The binder covered a patch made of one helix face and the neighbouring loops on its target, a Roadblock/LC7 domain-containing protein from Nitrososphaerota. The surface mixed acidic side chains with hydrophobic ones, and included several glycines, which leave the backbone accessible.

Target sequence: MNFDELCGKVMNIDSEIRFAGILDKNGQLVSGGYKDGLSSHLLSDESKMSFHYASKAWESRMNLSHRVGKERFSIVEFEKVKQISVPVDAHNILLVSVEPKVEHNKIVTGILSLLNPA

Starting binder, a nanobody: QVQLVESGGGLVQAGGSLRLSCAASGSISSLLRNGWYRQAPGKERELVAAIYKYGGSTYYADSVKGRFTISRDNAKNTVYLQMNSLKPEDTAVYYCAAKESWRSDQYWGQGTQVTVSS

Here is the predicted structure of the unmutated complex.
Amino acid sequence: MNFDELCGKVMNIDSEIRFAGILDKNGQLVSGGYKDGLSSHLLSDESKMSFHYASKAWESRMNLSHRVGKERFSIVEFEKVKQISVPVDAHNILLVSVEPKVEHNKIVTGILSLLNPA
Amino acid sequence: QVQLVESGGGLVQAGGSLRLSCAASGSISSLLRNGWYRQAPGKERELVAAIYKYGGSTYYADSVKGRFTISRDNAKNTVYLQMNSLKPEDTAVYYCAAKESWRSDQYWGQGTQVTVSS
Repeated sequence: MNFDELCGKVMNIDSEIRFAGILDKNGQLVSGGYKDGLSSHLLSDESKMSFHYASKAWESRMNLSHRVGKERFSIVEFEKVKQISVPVDAHNILLVSVEPKVEHNKIVTGILSLLNPA
Repeated sequence: QVQLVESGGGLVQAGGSLRLSCAASGSISSLLRNGWYRQAPGKERELVAAIYKYGGSTYYADSVKGRFTISRDNAKNTVYLQMNSLKPEDTAVYYCAAKESWRSDQYWGQGTQVTVSS
């Protein structure tokens, strides 16, 4: 499944998803974006820094994989947004932002099903 | 390299209907997102409706929900905006837009005038 298709299908999992995007190891947004009619809580430069930090945090967690296995997902909840991260391959991570009140289990299960069909 | 040509604009009485068409020079099946924007005199261009390739998701501005419908017809290589229950406030130049991918620049048509008289 190419990244544009993945982001589109992820966006359809739940109406409260604000953002679905693919980051490379350098924190560059290579696919996806915000749902139409929505924008980041952050300024443009802050968004770029946020993506960089997400990529670095993922790299740090990968250093533990030889002991605890590969990361399945991670979740960070802020007062105004919940961010879900899912590794999609060795070099890319899916980042999903949702409203904080959303039950993240449905979204995580939906994403993992898209990545690992039947 | 995609060229978009709008048609179907015109003068209509309030409460009436119009259907706008957007013909593409390339296959619309290769486009990730098609949108209709409008710009009234002295106002900024605003997104009215959008449709996505994967899953057929749609977006509508609050001002047109329930009255306007966007659709794609791959066989006719055309994107439509069905506008019902038209109001004088809908008077604007309507532009067809398309993106090939999440991160690509947007292609624009030349625009078609819609005028709704009271």

All structures and binding changes here came from a model's predictions, not from measurement. Residues are numbered sequentially along each chain, not by an antibody scheme. Each variant was compared with the reference, the best design up to that point, beginning with the starting nanobody.

The first variant changed binder arginine 33 to lysine and arginine 103 to phenylalanine. Arg33, in CDR1, had formed a salt bridge with target Asp36, while Arg103, in CDR3, lay against target Leu29, Val30 and Ser31. The predicted effect on binding was strongly negative, and no reliable bound structure emerged. Lysine kept the charge but may have lacked arginine's reach, or the rigid phenyl ring may have fitted the loop poorly.

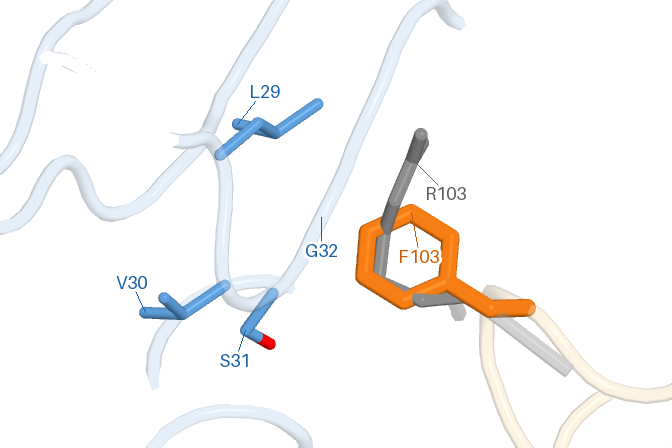
Arginine 103 to phenylalanine beside target Leu29 to Gly32, with the old side chain gray, the new one orange and target residues blue. In every panel, a dashed line is a polar contact in that particular model; some don't hold up in repeat predictions, and the text doesn't count them.

In CDR3, serine 101 to alanine was paired with tryptophan 102 to asparagine. Ser101 had only grazed target Asp4, whereas Trp102 hydrogen-bonded to that residue's backbone and touched target Asp4, Cys7, Met11, Ser31 and Gly32. Computed binding after these substitutions was much weaker, and the binder's placement became uncertain. Losing the large indole between helix and loop was the likelier cause, though it was not tested alone.

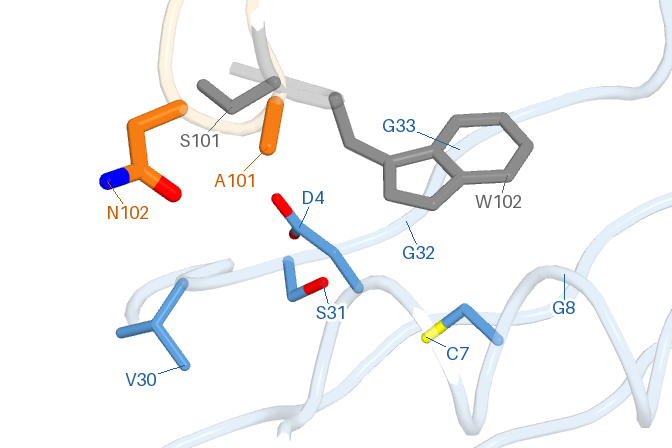
Serine 101 to alanine and tryptophan 102 to asparagine, overlaid on the reference pose near target Asp4, Cys7 and Gly32.

Leucine 31 to phenylalanine altered a CDR1 residue that had no consistent contact with the target. The variant's predicted affinity seemed about the same as that of the reference. The ring found no steady partner either, which probably explained the tolerance, and leucine stayed.

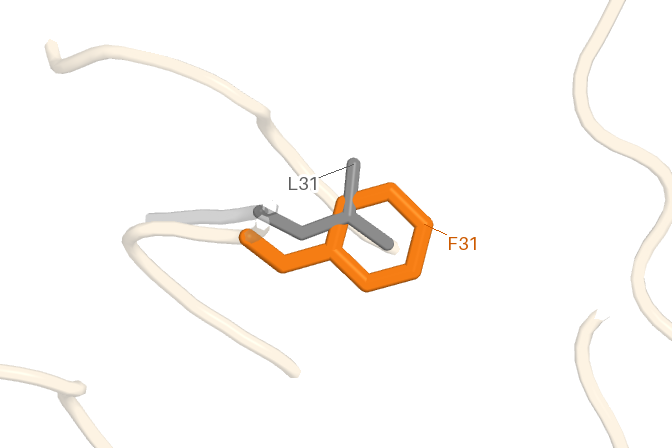
Leucine 31 to phenylalanine, with no target residue near enough to draw.

Tyrosine 59 to aspartate replaced a CDR2 ring that had rested on target Asp36 and Gly37. Modelled binding trailed that of the reference by a wide margin, with no dependable pose. A short carboxylate presumably could not cover this loop as the ring had, and Asp36 may also have repelled it.

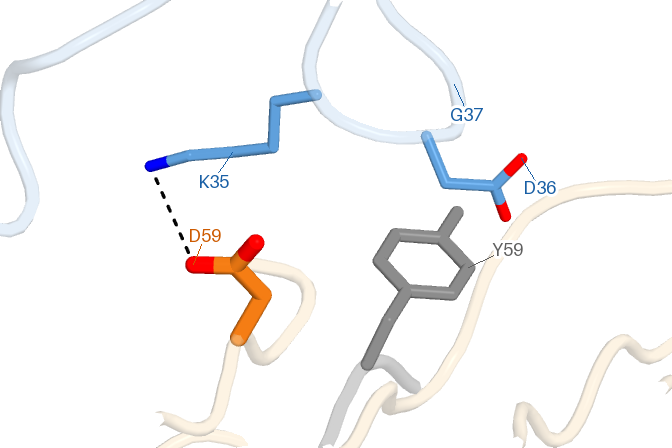
Tyrosine 59 to aspartate beside target Lys35, Asp36 and Gly37.

Tyrosine 54 to alanine came with arginine 103 to proline. Tyr54, in CDR2, had leaned on Asp4 and Glu5 of the target helix, and Arg103 on target Leu29 to Ser31. The predicted grip loosened sharply, leaving the new contacts undefined. Both substitutions removed packing surface, and proline may also have bent CDR3, so either could have been responsible.

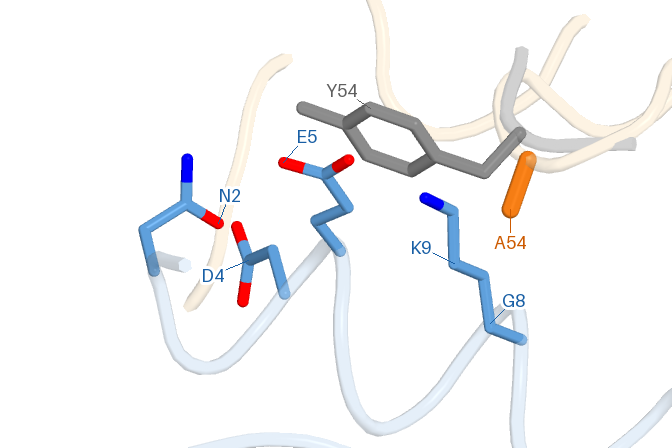
Tyrosine 54 to alanine, overlaid on the reference pose near target Asp4 and Glu5.

Tyrosine 52 to tryptophan changed a CDR2 residue that both touched target Asp36 and hydrogen-bonded to it. Modelling suggested that the binder gained affinity, and this variant became the reference. Trp52 kept both interactions, and binder Trp102 now also reached target Gly33. Like tyrosine, tryptophan combines a flat ring with a hydrogen-bond donor, which plausibly suited the aspartate. The gain itself may have reflected a small shift in how the binder sat.

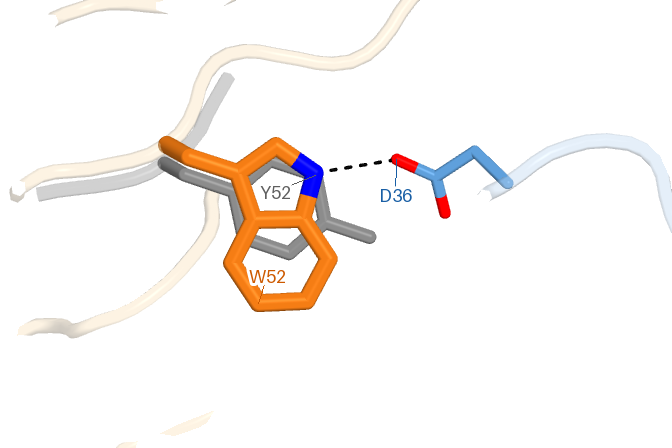
Tyrosine 52 to tryptophan beside target Asp36.

On that background, tyrosine 54 to phenylalanine was combined with tyrosine 59 to arginine. Tyr54 had contacted target Asp4 and Glu5, with a backbone hydrogen bond to target Asn12, and Tyr59 had covered target Asp36 and Gly37. The computed effect on binding was severely negative, and no trustworthy complex formed. The missing hydroxyl at 54 or the missing ring at 59 could have mattered; a positive charge near Asp36 evidently did not compensate.

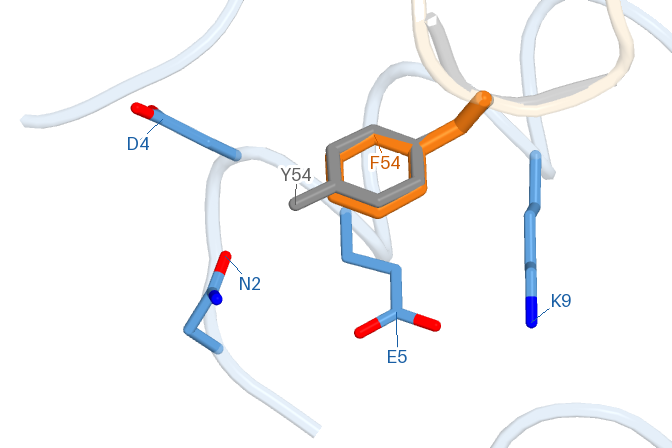
Tyrosine 54 to phenylalanine, overlaid on the reference pose near target Asp4, Glu5 and Lys9.

Glycine 55 to isoleucine and glycine 56 to valine added side chains to CDR2. Gly55 had just brushed target Asn12, and Gly56 had no stable contact. Predicted binding after the pair was stronger, and both joined Trp52 in the reference. Ile55 settled against target Gly8 and Met11. Val56 touched Asn12 and made a backbone hydrogen bond to it, while binder Ser57 lost its own bond to that residue. A glycine in a helix leaves a shallow hollow, and covering the one beside Met11 probably helped, although neither substitution could be credited alone.

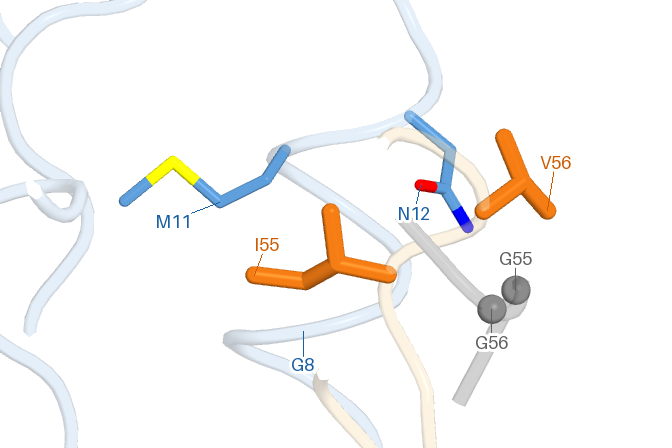
Glycine 55 to isoleucine and glycine 56 to valine near target Gly8, Met11 and Asn12, with the old binder overlaid on the new pose.

Tyrosine 54 to asparagine followed. The tyrosine by now lay across target Asp4, Glu5 and Gly8 and retained its backbone bond to Asn12. The variant's modelled affinity appeared far lower than that of the reference, and its pose was unresolved. This single substitution suggested that the side chain mattered, since a small amide could not span the same stretch of helix.

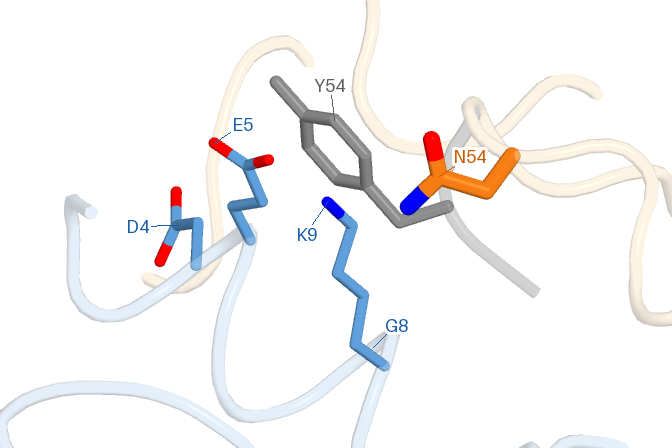
Tyrosine 54 to asparagine, overlaid on the reference pose near target Asp4, Glu5 and Gly8.

Tyrosine 54 to lysine and isoleucine 55 to lysine placed positive charges where the binder had touched target Asp4, Glu5, Gly8 and Met11. Predicted binding fell far behind that of the reference, without a credible docked structure. Any attraction to the acidic residues apparently failed to repay the lost aromatic and hydrophobic packing.

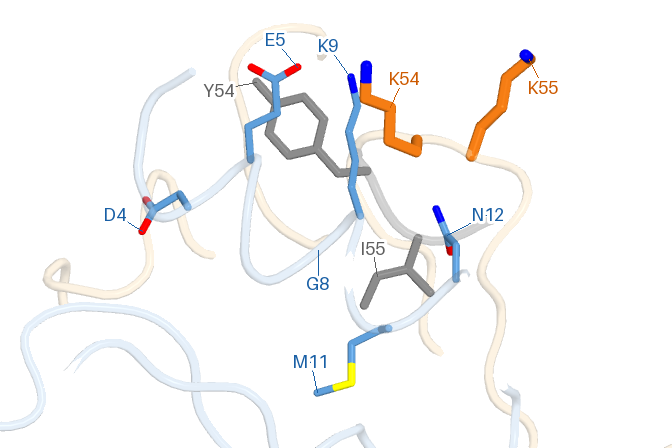
Tyrosine 54 to lysine and isoleucine 55 to lysine, overlaid on the reference pose near target Glu5, Gly8 and Met11.

Tyrosine 54 to histidine put a different ring at the position facing target Asp4, Glu5 and Gly8. The computed grip slackened greatly, and no contacts could be assigned with confidence. Aromatic character alone thus seemed insufficient, perhaps because imidazole is smaller and more polar than tyrosine's ring.

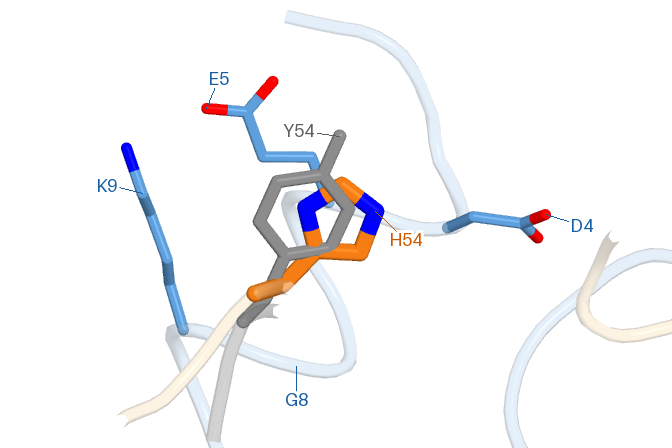
Tyrosine 54 to histidine, overlaid on the reference pose near target Asp4, Glu5, Gly8 and Lys9.

Arginine 103 to tyrosine replaced a side chain that ran along target Leu29, Val30 and Ser31 and, in this reference, hydrogen-bonded to the backbone of target Gly32. Modelling suggested that the binder lost much of its affinity, and gave no secure placement. Arginine's flexible chain and terminal donors probably followed this loop in a way that a stiff ring could not.

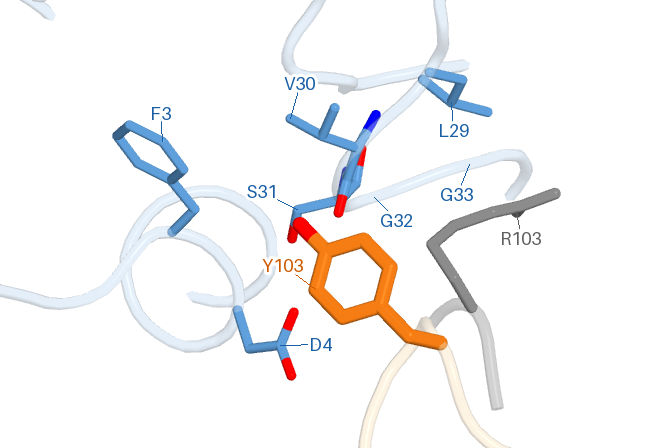
Arginine 103 to tyrosine, overlaid on the reference pose near target Leu29 to Gly32.

Leucine 32 to arginine, in CDR1, accompanied tyrosine 54 to threonine. Both old residues had touched target Asp4, with Tyr54 extending over Glu5 and Gly8. The expected effect on binding was heavily negative, and the complex was poorly defined. Given the single substitutions at 54, losing tyrosine could have sufficed, so the role of Arg32 remained unknown.

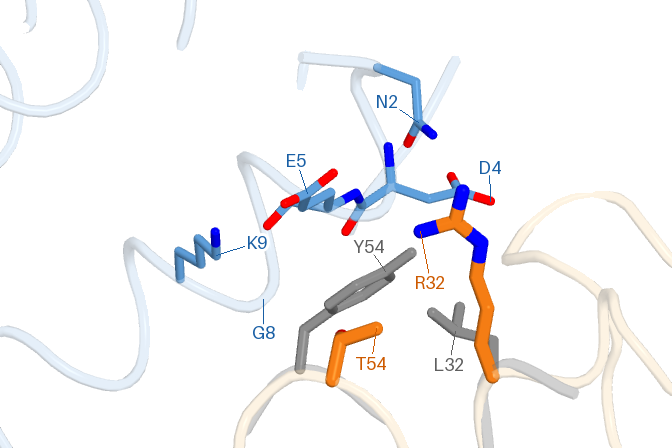
Leucine 32 to arginine and tyrosine 54 to threonine, overlaid on the reference pose near target Asp4 and Glu5.

Tyrosine 59 to histidine exchanged the ring lying on target Asp36 and Gly37. Binding afterwards was predicted to be far weaker, with no convincing pose. Because histidine is not acidic, this suggested that the earlier aspartate result involved more than repulsion, and that the loop favored tyrosine's broader ring or its hydroxyl.

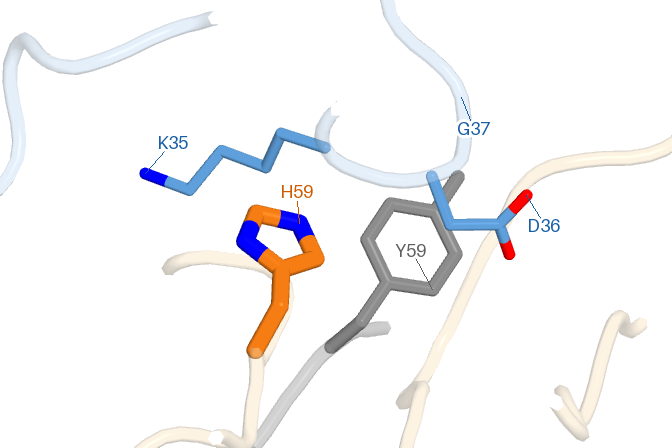
Tyrosine 59 to histidine beside target Lys35, Asp36 and Gly37.

Tryptophan 52 to tyrosine, a reversion, came with glutamine 106 to aspartate in CDR3. Trp52 had touched and hydrogen-bonded to target Asp36, while Gln106 had no lasting target contact. The variant's computed affinity seemed higher than that of the reference, and both substitutions were carried forward. Tyr52 engaged Asp36 as tryptophan had, and Asp106 found no steady partner. Binder Tyr54 gained contact with target Lys9, whereas binder Trp102 lost target Cys7, Ser31 and Gly33. These contacts did not explain the improvement, nor could it be assigned to one substitution.

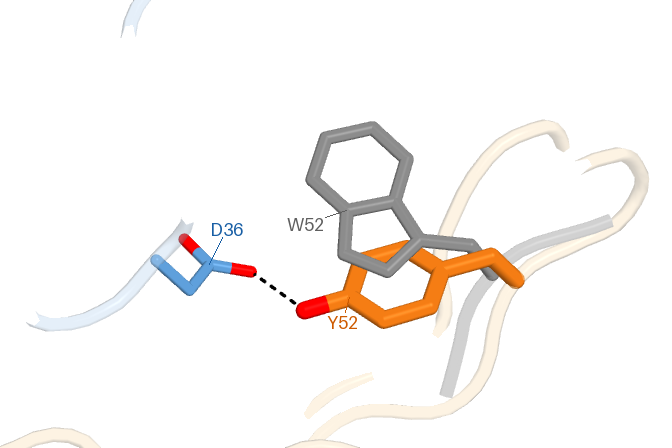
Tryptophan 52 to tyrosine beside target Asp36.

Tyrosine 59 to leucine was joined by tryptophan 102 to arginine. Tyr59 still covered target Asp36 and Gly37, and Trp102 lay against target Asp4 and Gly32, bonded to the Asp4 backbone. Modelled binding fell far short of the reference, and the binder could not be placed reliably. Each substitution removed a flat ring from beside a target glycine, a fit that branched or flexible chains probably reproduced poorly.

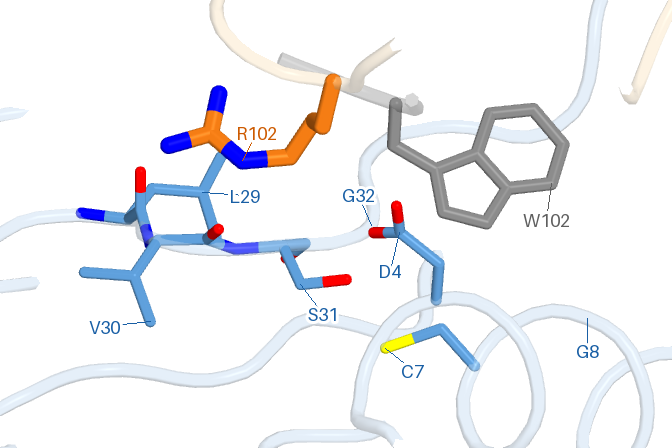
Tryptophan 102 to arginine, overlaid on the reference pose near target Asp4, Cys7 and Gly32.

Tyrosine 52 to phenylalanine removed the hydroxyl from the residue that touched and hydrogen-bonded to target Asp36. The predicted grip loosened greatly. Phe52 only skimmed target Lys35, and binder Arg33 lost its salt bridge to Asp36. Binder Leu32 and Tyr54 also parted from target Asp4 and Lys9 respectively, although Trp102 regained target Ser31. Since tyrosine and tryptophan both served here, a hydrogen-bond donor seemed to be the shared requirement, perhaps steadying the neighbouring contacts too.

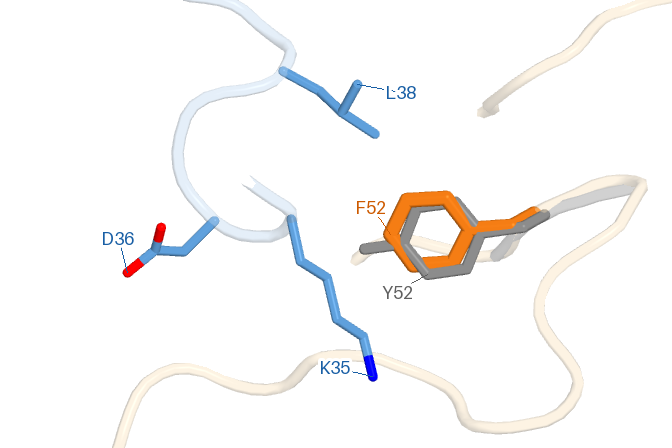
Tyrosine 52 to phenylalanine beside target Lys35, Asp36 and Leu38.

The best design overall carried glycine 55 to isoleucine, glycine 56 to valine and glutamine 106 to aspartate, with position 52 back at tyrosine. It was predicted to bind far better than the starting nanobody, through a confidently modelled interface.

Final sequence: QVQLVESGGGLVQAGGSLRLSCAASGSISSLLRNGWYRQAPGKERELVAAIYKYIVSTYYADSVKGRFTISRDNAKNTVYLQMNSLKPEDTAVYYCAAKESWRSDDYWGQGTQVTVSS

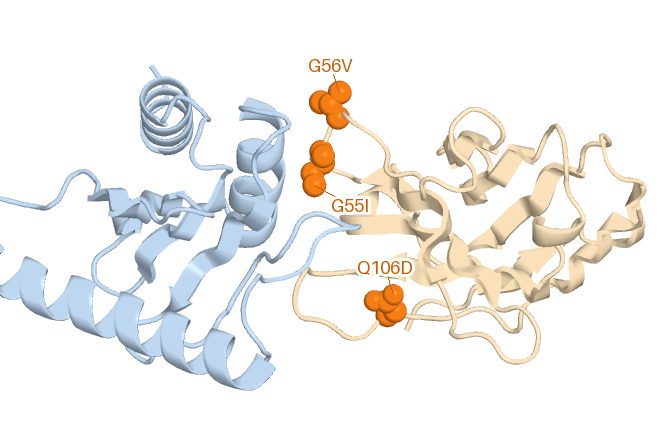
The whole final complex, with the target pale blue, the binder pale orange and the side chains that differ from the start as orange spheres.

Taken together, the predictions favored a binder that held three areas. Around target Asp36, they favored an aromatic hydrogen-bond donor at binder position 52 and tyrosine at 59, alongside the Arg33 salt bridge and packing from framework Leu47. On the target helix, they favored tyrosine at binder position 54 and the branched hydrophobic pair Ile55 and Val56 over target Gly8, Met11 and Asn12. Along target Leu29 to Gly32, they favored binder Arg103, with Trp102 bridging to the helix, although Trp102 and Arg33 were only ever changed together with other residues.

The predictions disfavored removing the donor at 52, shrinking the tyrosines at 54 or 59, and putting a ring at 103. Despite the target's acidic residues, every variant that traded an interface aromatic for lysine or arginine was predicted to bind far worse. The favored design kept its rings and their hydrogen bonds, and added hydrophobic packing where the binder's glycines had faced the helix.